# Side-chain substitutions in a minibinder against a dodecin domain

An exposed β-strand poses a double chemical problem: its backbone needs hydrogen-bond partners, while its mixture of charged, polar and hydrophobic side chains needs compatible neighbours. The target here, a dodecin domain-containing protein from Actinomycetes, presented such a site, with a helix alongside, to a 91-residue minibinder. All structures and binding outcomes below were computed, and none was measured.

Target sequence: MMTGVSRPPPDRTQARRQEADMSNHVYRLSEIVGSSPTSVDDAIRTGIAKAAQTVRNIEWFETQQIRGQVVDGGVAHYQVTMKIGFRVED

Starting binder: GKKVRTTTIQVPITKSGSKLTEVFEKALEEAKKIAKEIKKKLKDKNAKVYIKDMYANIPEELRRYPSGNGSLNLGGKYLTPKANVVIEEED

Co-folded model of the target and the binder:
């Protein structure tokens, strides 16, 4: 009985298609910091996009910390620390 | 000489907005009010008191976010921002 499951894992529809490969998957977590002069959302998006240039099969992320550099009373730069989850290839 | 010190303050959050950027910016406005009160209590009228940076750790239960456009919406309720305040005084 699975009574501890409090949140869905990565997209179940996508996982079901991957189960047709009949493989167990192993994932790694890497820590990255995305940055943006405009917003937290942009820092996340650009950070993941940049990581994707060298990391294959990124499937999810976890936001750990948001930091803002302050200059002249405004946020000059957002820095968002994330862990990205990606599938290890055979 | 110049004396520089840094202190960390807890920033009160007003519940507003659904985007973290908006919540963070509102928290900065509250941090500025605190910095202004600190400056009023200083003897040196030329002292500079300003916010260097501000940060918030995301509670573990809110860290998972579905893949998509990268949007993260915590509602602001669970953030506990802290601000590093710099105080520069003249000798």
């Amino acid at each position: 009985m699975m009574t501890g499951v409090s949140r869905p894992p990565p997209d179940r529809t996508q996982a079901r298609r991957q189960e047709a490969d009949m493989s167990n998957h192993v994932y790694r977590l890497s820590e990255i910091v995305g940055s943006s002069p405009t917003s937290v959302d942009d820092a996340i998006r650009t950070g993941i996009a940049k990581a994707a240039q060298t990391v294959r099969n990124i499937e999810w992320f976890e936001t750990q910390q948001i930091r803002g550099q302050v200059v002249d009373g405004g946020v000059a730069h957002y820095q968002v620390t994330m862990k990205i989850g990606f599938r290890v290839e055979d | 000489g110049k004396k520089v010190r840094t202190t960390t303050i807890q920033v009160p959050i007003t519940k507003s907005g659904s985007k973290l950027t908006e919540v963070f910016e509102k928290a900065l406005e509250e941090a500025k009010k605190i910095a202004k009160e600190i400056k009023k209590k200083l003897k040196d009228k030329n002292a500079k008191v300003y916010i260097k940076d501000m940060y918030a750790n995301i509670p573990e239960e809110l860290r998972r976010y579905p893949s998509g456009n990268g949007s993260l919406n915590l509602g602001g309720k669970y953030l506990t921002p802290k601000a590093n305040v710099v105080i520069e005084e003249e000798d």

In the starting model, the binder's second strand and the following loop paired with the target backbone between Thr63 and Val70. The binder's first helix lay against target residues including Val40, Ile66 and Tyr78. Each step altered the incumbent, the best design so far, and was judged against it.

Step 1. The Tyr65Gln variant's affinity was estimated to be higher than that of the starting design. In the binder's third strand, tyrosine had only grazed target Phe61. Glutamine rested against that residue and formed a backbone hydrogen bond with it, while binder Arg63 gained contact with target Glu62. The slimmer side chain may have let the strands close together. This variant became the incumbent.

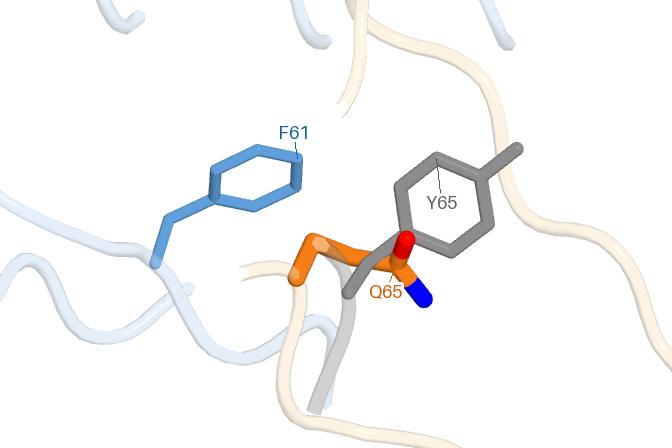
Tyr65Gln beside target Phe61, with the old side chain gray, the new one orange and target residues blue. Dashes in these pictures mark polar contacts in a single prediction; the discussion ignores those that don't recur across predictions.

Step 2. With Ile58Leu, predicted binding dropped. This binder loop residue kept its backbone hydrogen bond to target Gln64 and its contacts with Thr63 and Ile66, but stopped packing against Gln64. Moving the branch point outward probably spoiled the fit, despite a hydrogen bond gained between binder Glu25 and target Tyr78. Isoleucine stayed.

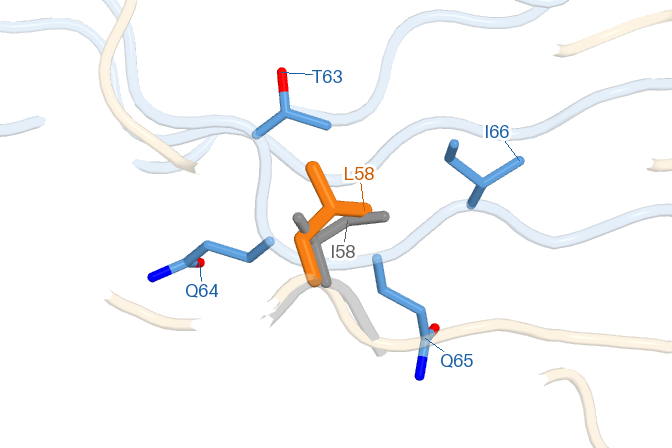
Ile58Leu with target Thr63, Gln64, Gln65 and Ile66.

Step 3. Relative to the incumbent, Gln65Met weakened the modelled association. Methionine preserved both the backbone bond and the packing with target Phe61, although binder Arg63 lost contact with target Gln64. The local contacts did not explain the decline, but greater hydrophobicity evidently brought no advantage beside this aromatic ring. Glutamine was retained.

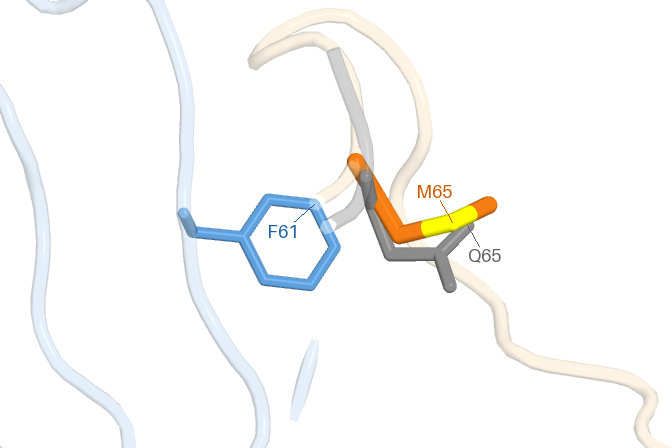
Gln65Met beside target Phe61.

Step 4. The Ala56Leu variant's estimated affinity was close to the incumbent's. Either residue, in the binder's second strand, bonded to target Ile66 through the backbone, and the larger side chain added no packing. Some contacts disappeared elsewhere, including the backbone bond from binder Gln65 to target Phe61, without an evident net cost. Alanine remained.

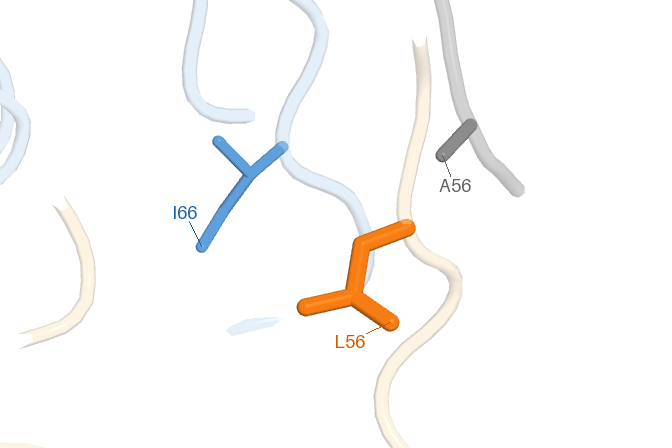
Ala56Leu opposite target Ile66.

Step 5. Given Tyr55Glu, computed binding fell. The tyrosine, also in the second strand, had lain against target Gln65 and Arg67. Glutamate exchanged that packing for a salt bridge to Arg67, and binder Leu72 lost contact with target Thr63. An exposed ion pair competes with water and may not have repaid the loss of a broad ring. The substitution was dropped.

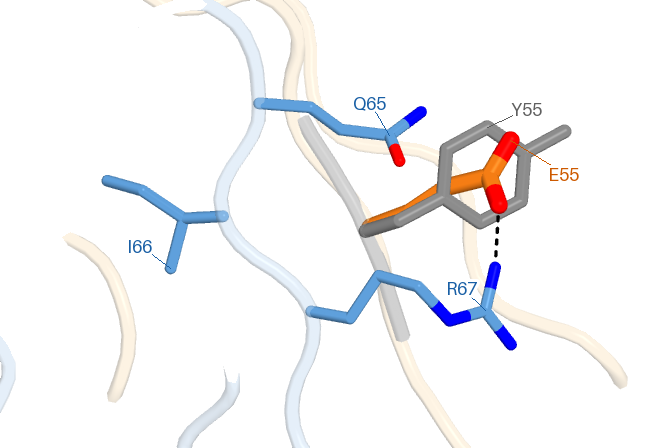
Tyr55Glu with target Gln65, Ile66 and Arg67.

Step 6. Compared with the incumbent, Tyr55His loosened the predicted association. Histidine still touched target Gln65 and Arg67, so the partners were unchanged. Together with the glutamate result, this suggested that tyrosine's larger aromatic face covered those long side chains better. Tyrosine was kept.

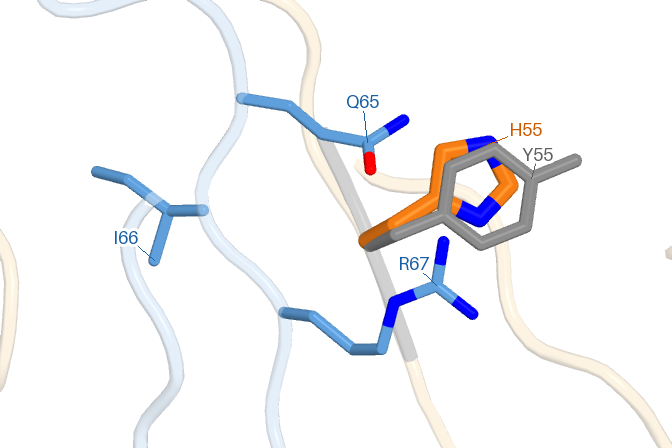
Tyr55His with target Gln65, Ile66 and Arg67.

Step 7. The Ile51Trp/Ser71Arg variant's affinity was estimated to be far below the incumbent's. Tryptophan, in the second strand, met target Val70 as isoleucine had, while arginine in the loop gave up serine's contact with target Asp41. Binder Gly68 gained a hydrogen bond to target Arg45, but binder Gln65 lost both its packing and its backbone bond with target Phe61. Added bulk may have shifted the binder, though neither substitution could be blamed alone. The pair was discarded.

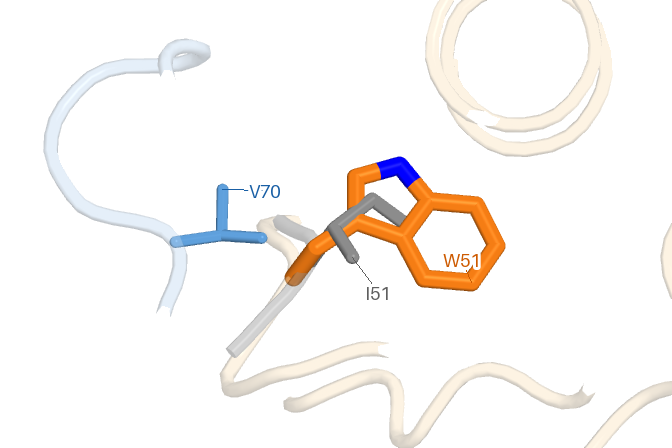
Ile51Trp beside target Val70.

Step 8. With Gly70Phe/Tyr78Ser, predicted binding stayed about level. Glycine in the binder loop had merely brushed the target, whereas phenylalanine lay against Ile44, Arg45 and Ile48 of the target helix. Binder position 78, in the fourth strand, made no lasting contact in either form, and binder Leu72 lost target Thr63. Gains and losses may have cancelled, and neither substitution was adopted.

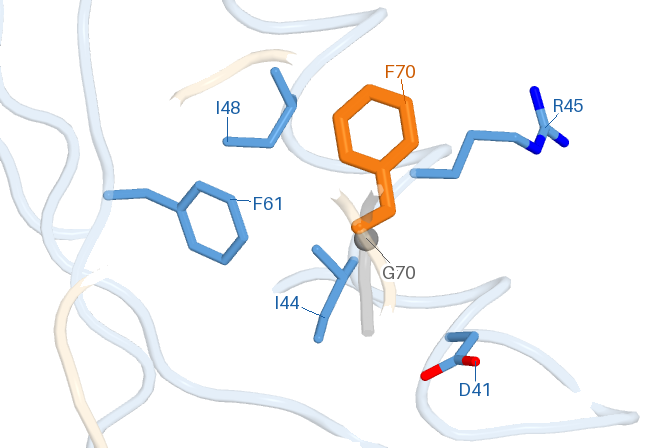
Gly70Phe with target Asp41, Ile44, Arg45, Ile48 and Phe61.

Step 9. Relative to the incumbent, Ser67Val strengthened the computed association. Serine at this loop position had made no persistent contact. Valine nestled against target Ile48, Ile58 and Glu59 and formed a backbone hydrogen bond with Glu59. Being β-branched and nonpolar, it plausibly favored an extended backbone while covering the isoleucines. It joined Gln65 in the new incumbent.

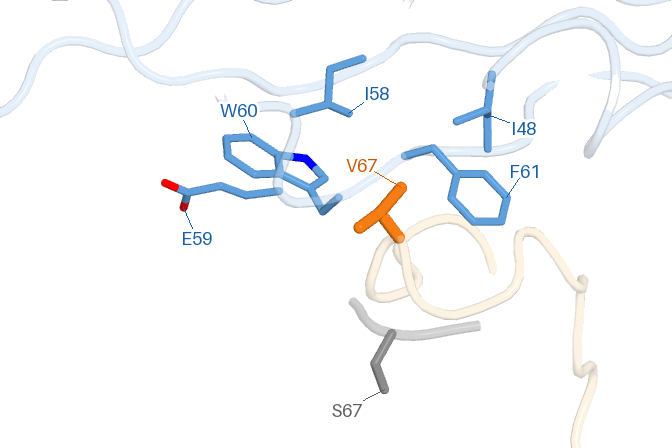
Ser67Val, with the old binder laid onto the new pose, near target Ile48, Ile58, Glu59, Trp60 and Phe61.

Step 10. The Arg64Thr variant's affinity was predicted to be lower than the incumbent's. Arginine in the binder's third strand had spanned target Trp60 and Glu62, whereas threonine reached only Trp60. A long, positive side chain probably suited this pairing of an aromatic ring and an acid, and arginine stayed.

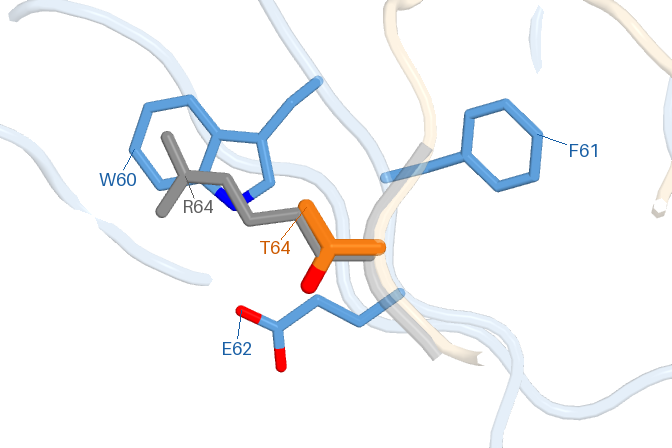
Arg64Thr with target Trp60, Phe61 and Glu62.

Step 11. Given Ile58Leu/Gln65His, modelled binding fell steeply. Leucine again lost its packing against target Gln64, as did binder Arg63, while histidine kept glutamine's contacts with target Phe61. Leucine had been unfavorable alone and probably contributed, but histidine's share of the larger loss was not isolated. Both were rejected.

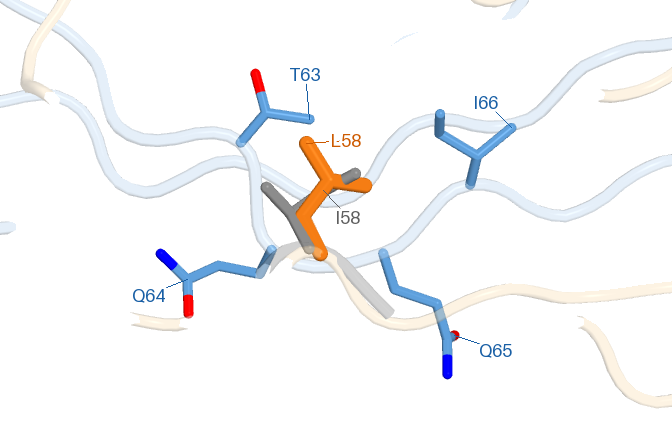
Ile58Leu near target Thr63, Gln64, Gln65 and Ile66.

Step 12. Against the incumbent, Ala56Ile left the predicted association essentially unchanged. The backbone bond to target Ile66 persisted, and that target residue gained contact with binder Leu20 while losing it with binder Ile58. As with leucine at position 56, the extra carbons found nothing on the target to cover, so alanine was kept.

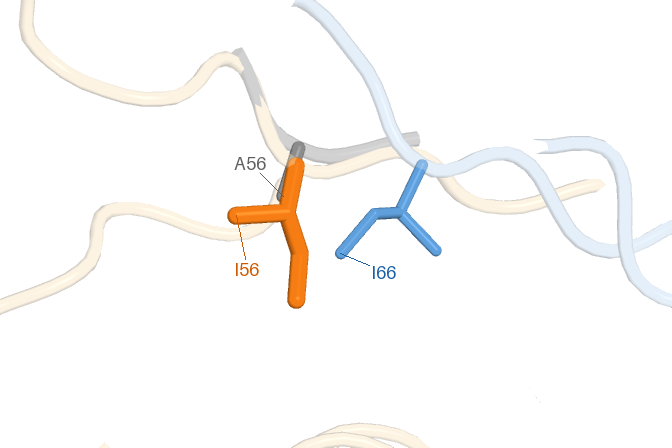
Ala56Ile opposite target Ile66.

Step 13. The Gly70Ser variant's computed affinity was similar to the incumbent's. Serine leaned on target Arg45, which glycine had only skimmed, while binder Val67 traded contact with target Ile48 for Trp60. The loop seemed to redistribute its contacts without net benefit, and glycine remained.

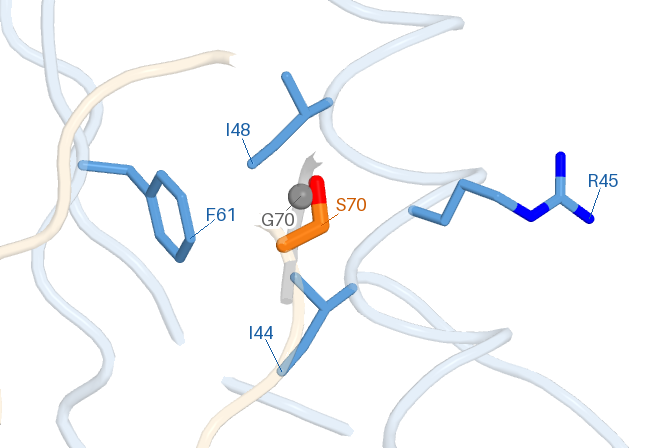
Gly70Ser with target Ile44, Arg45, Ile48 and Phe61.

Step 14. With Arg64Pro, predicted binding declined. Proline retained contact with target Glu62 but lost Trp60, the reverse of threonine, and binder Leu20 lost target Val40. Proline also fits poorly into strands, but the simplest reading of both substitutions was that this position needed the reach to span both partners. Arginine was retained.

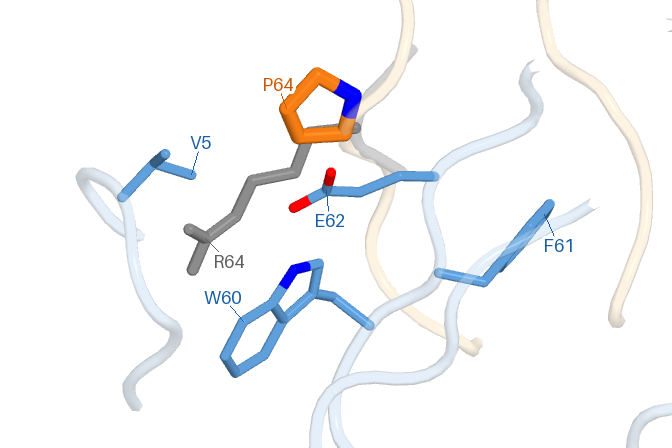
Arg64Pro with target Val5, Trp60, Phe61 and Glu62.

Step 15. Relative to the incumbent, Ser71Arg/Pro81Phe tightened the modelled association. Arginine in the loop made only glancing contacts, much as serine had in this incumbent. In the fourth strand, phenylalanine reached target Ile66, where proline had had no stable partner. Binder Leu20 also gained Ile66 as binder Ile58 lost it, and binder Phe24 and Glu25 engaged target Val75 and Tyr78, respectively. Hydrophobic burial by the new ring was a plausible cause, but neither substitution was tested alone. Both were carried forward.

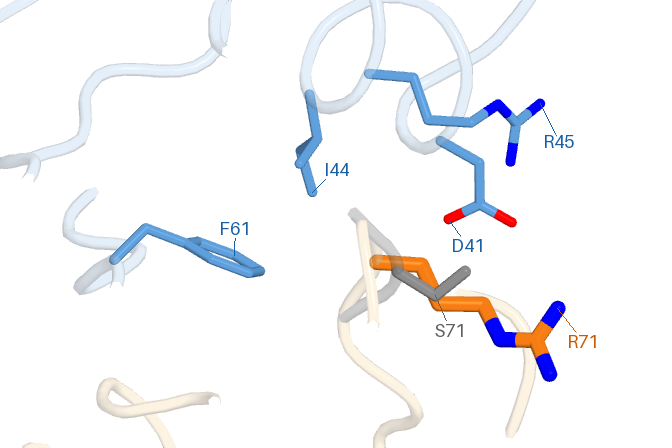
Ser71Arg with target Asp41, Ile44, Arg45 and Phe61.

Step 16. The Asp53Gln variant's affinity was estimated to be near the incumbent's. Aspartate in the second strand had formed a salt bridge with target Arg67 and touched Gln69. Glutamine instead hydrogen-bonded to Arg67 and lay along it, apparently an even exchange. Aspartate stayed.

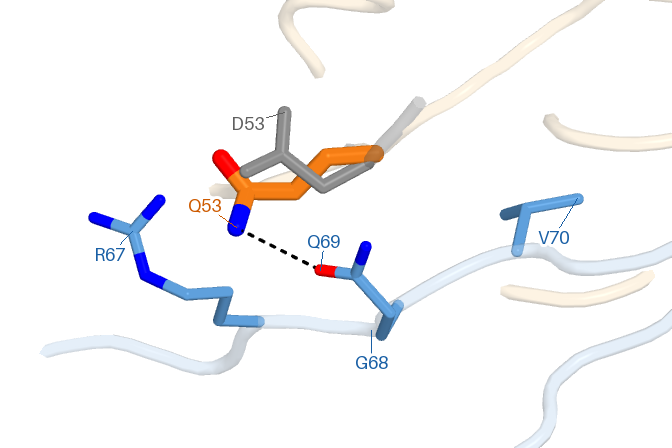
Asp53Gln with target Arg67, Gly68, Gln69 and Val70.

The best design overall was that of step 15, carrying Tyr65Gln/Ser67Val/Ser71Arg/Pro81Phe. It was predicted to bind far better than the start, and its interface was modelled with confidence.

Final binder: GKKVRTTTIQVPITKSGSKLTEVFEKALEEAKKIAKEIKKKLKDKNAKVYIKDMYANIPEELRRQPVGNGRLNLGGKYLTFKANVVIEEED

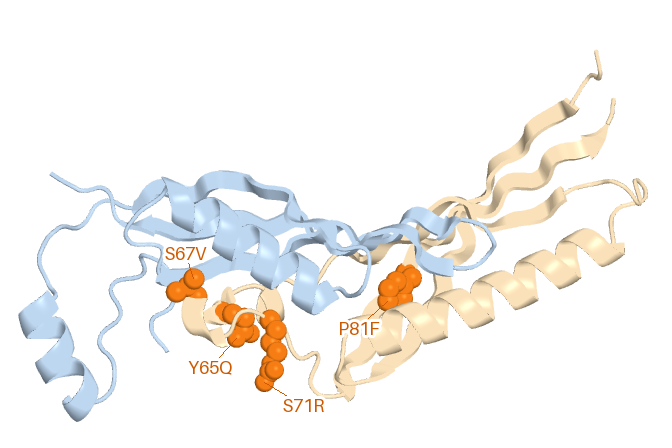
The whole final complex, with the target pale blue, the binder pale orange and side chains that differ from the start as orange spheres.

Taken together, the predictions favored a binder that followed the target backbone from Glu59 to Val70, pairing through binder positions 52, 54, 56, 58, 63, 65 and 67. The binder's Leu20, Phe24 and Leu28 added hydrophobic cover from the helix, although they were never varied. The preferred binder side chains were a broad aromatic at 55 over target Gln65 and Arg67, isoleucine at 58 against target Thr63 and Gln64, and arginine at 64 across target Trp60 and Glu62. Glutamine did best at 65, beside target Phe61, and a small branched hydrophobe suited 67, near target Ile58. Phenylalanine at 81, against target Ile66, was favored in company with arginine at 71.

Binder position 53 accepted either an acid or an amide opposite target Arg67, and extra bulk at 56 or 70 brought no evident gain. The predictions argued against shrinking binder Tyr55 or Arg64, moving the branch of Ile58, replacing Gln65 with methionine or tyrosine, and combining Trp51 with Arg71. A new salt bridge or added packing was not enough in itself, and the single substitutions that raised predicted affinity both combined side-chain packing with a new backbone hydrogen bond.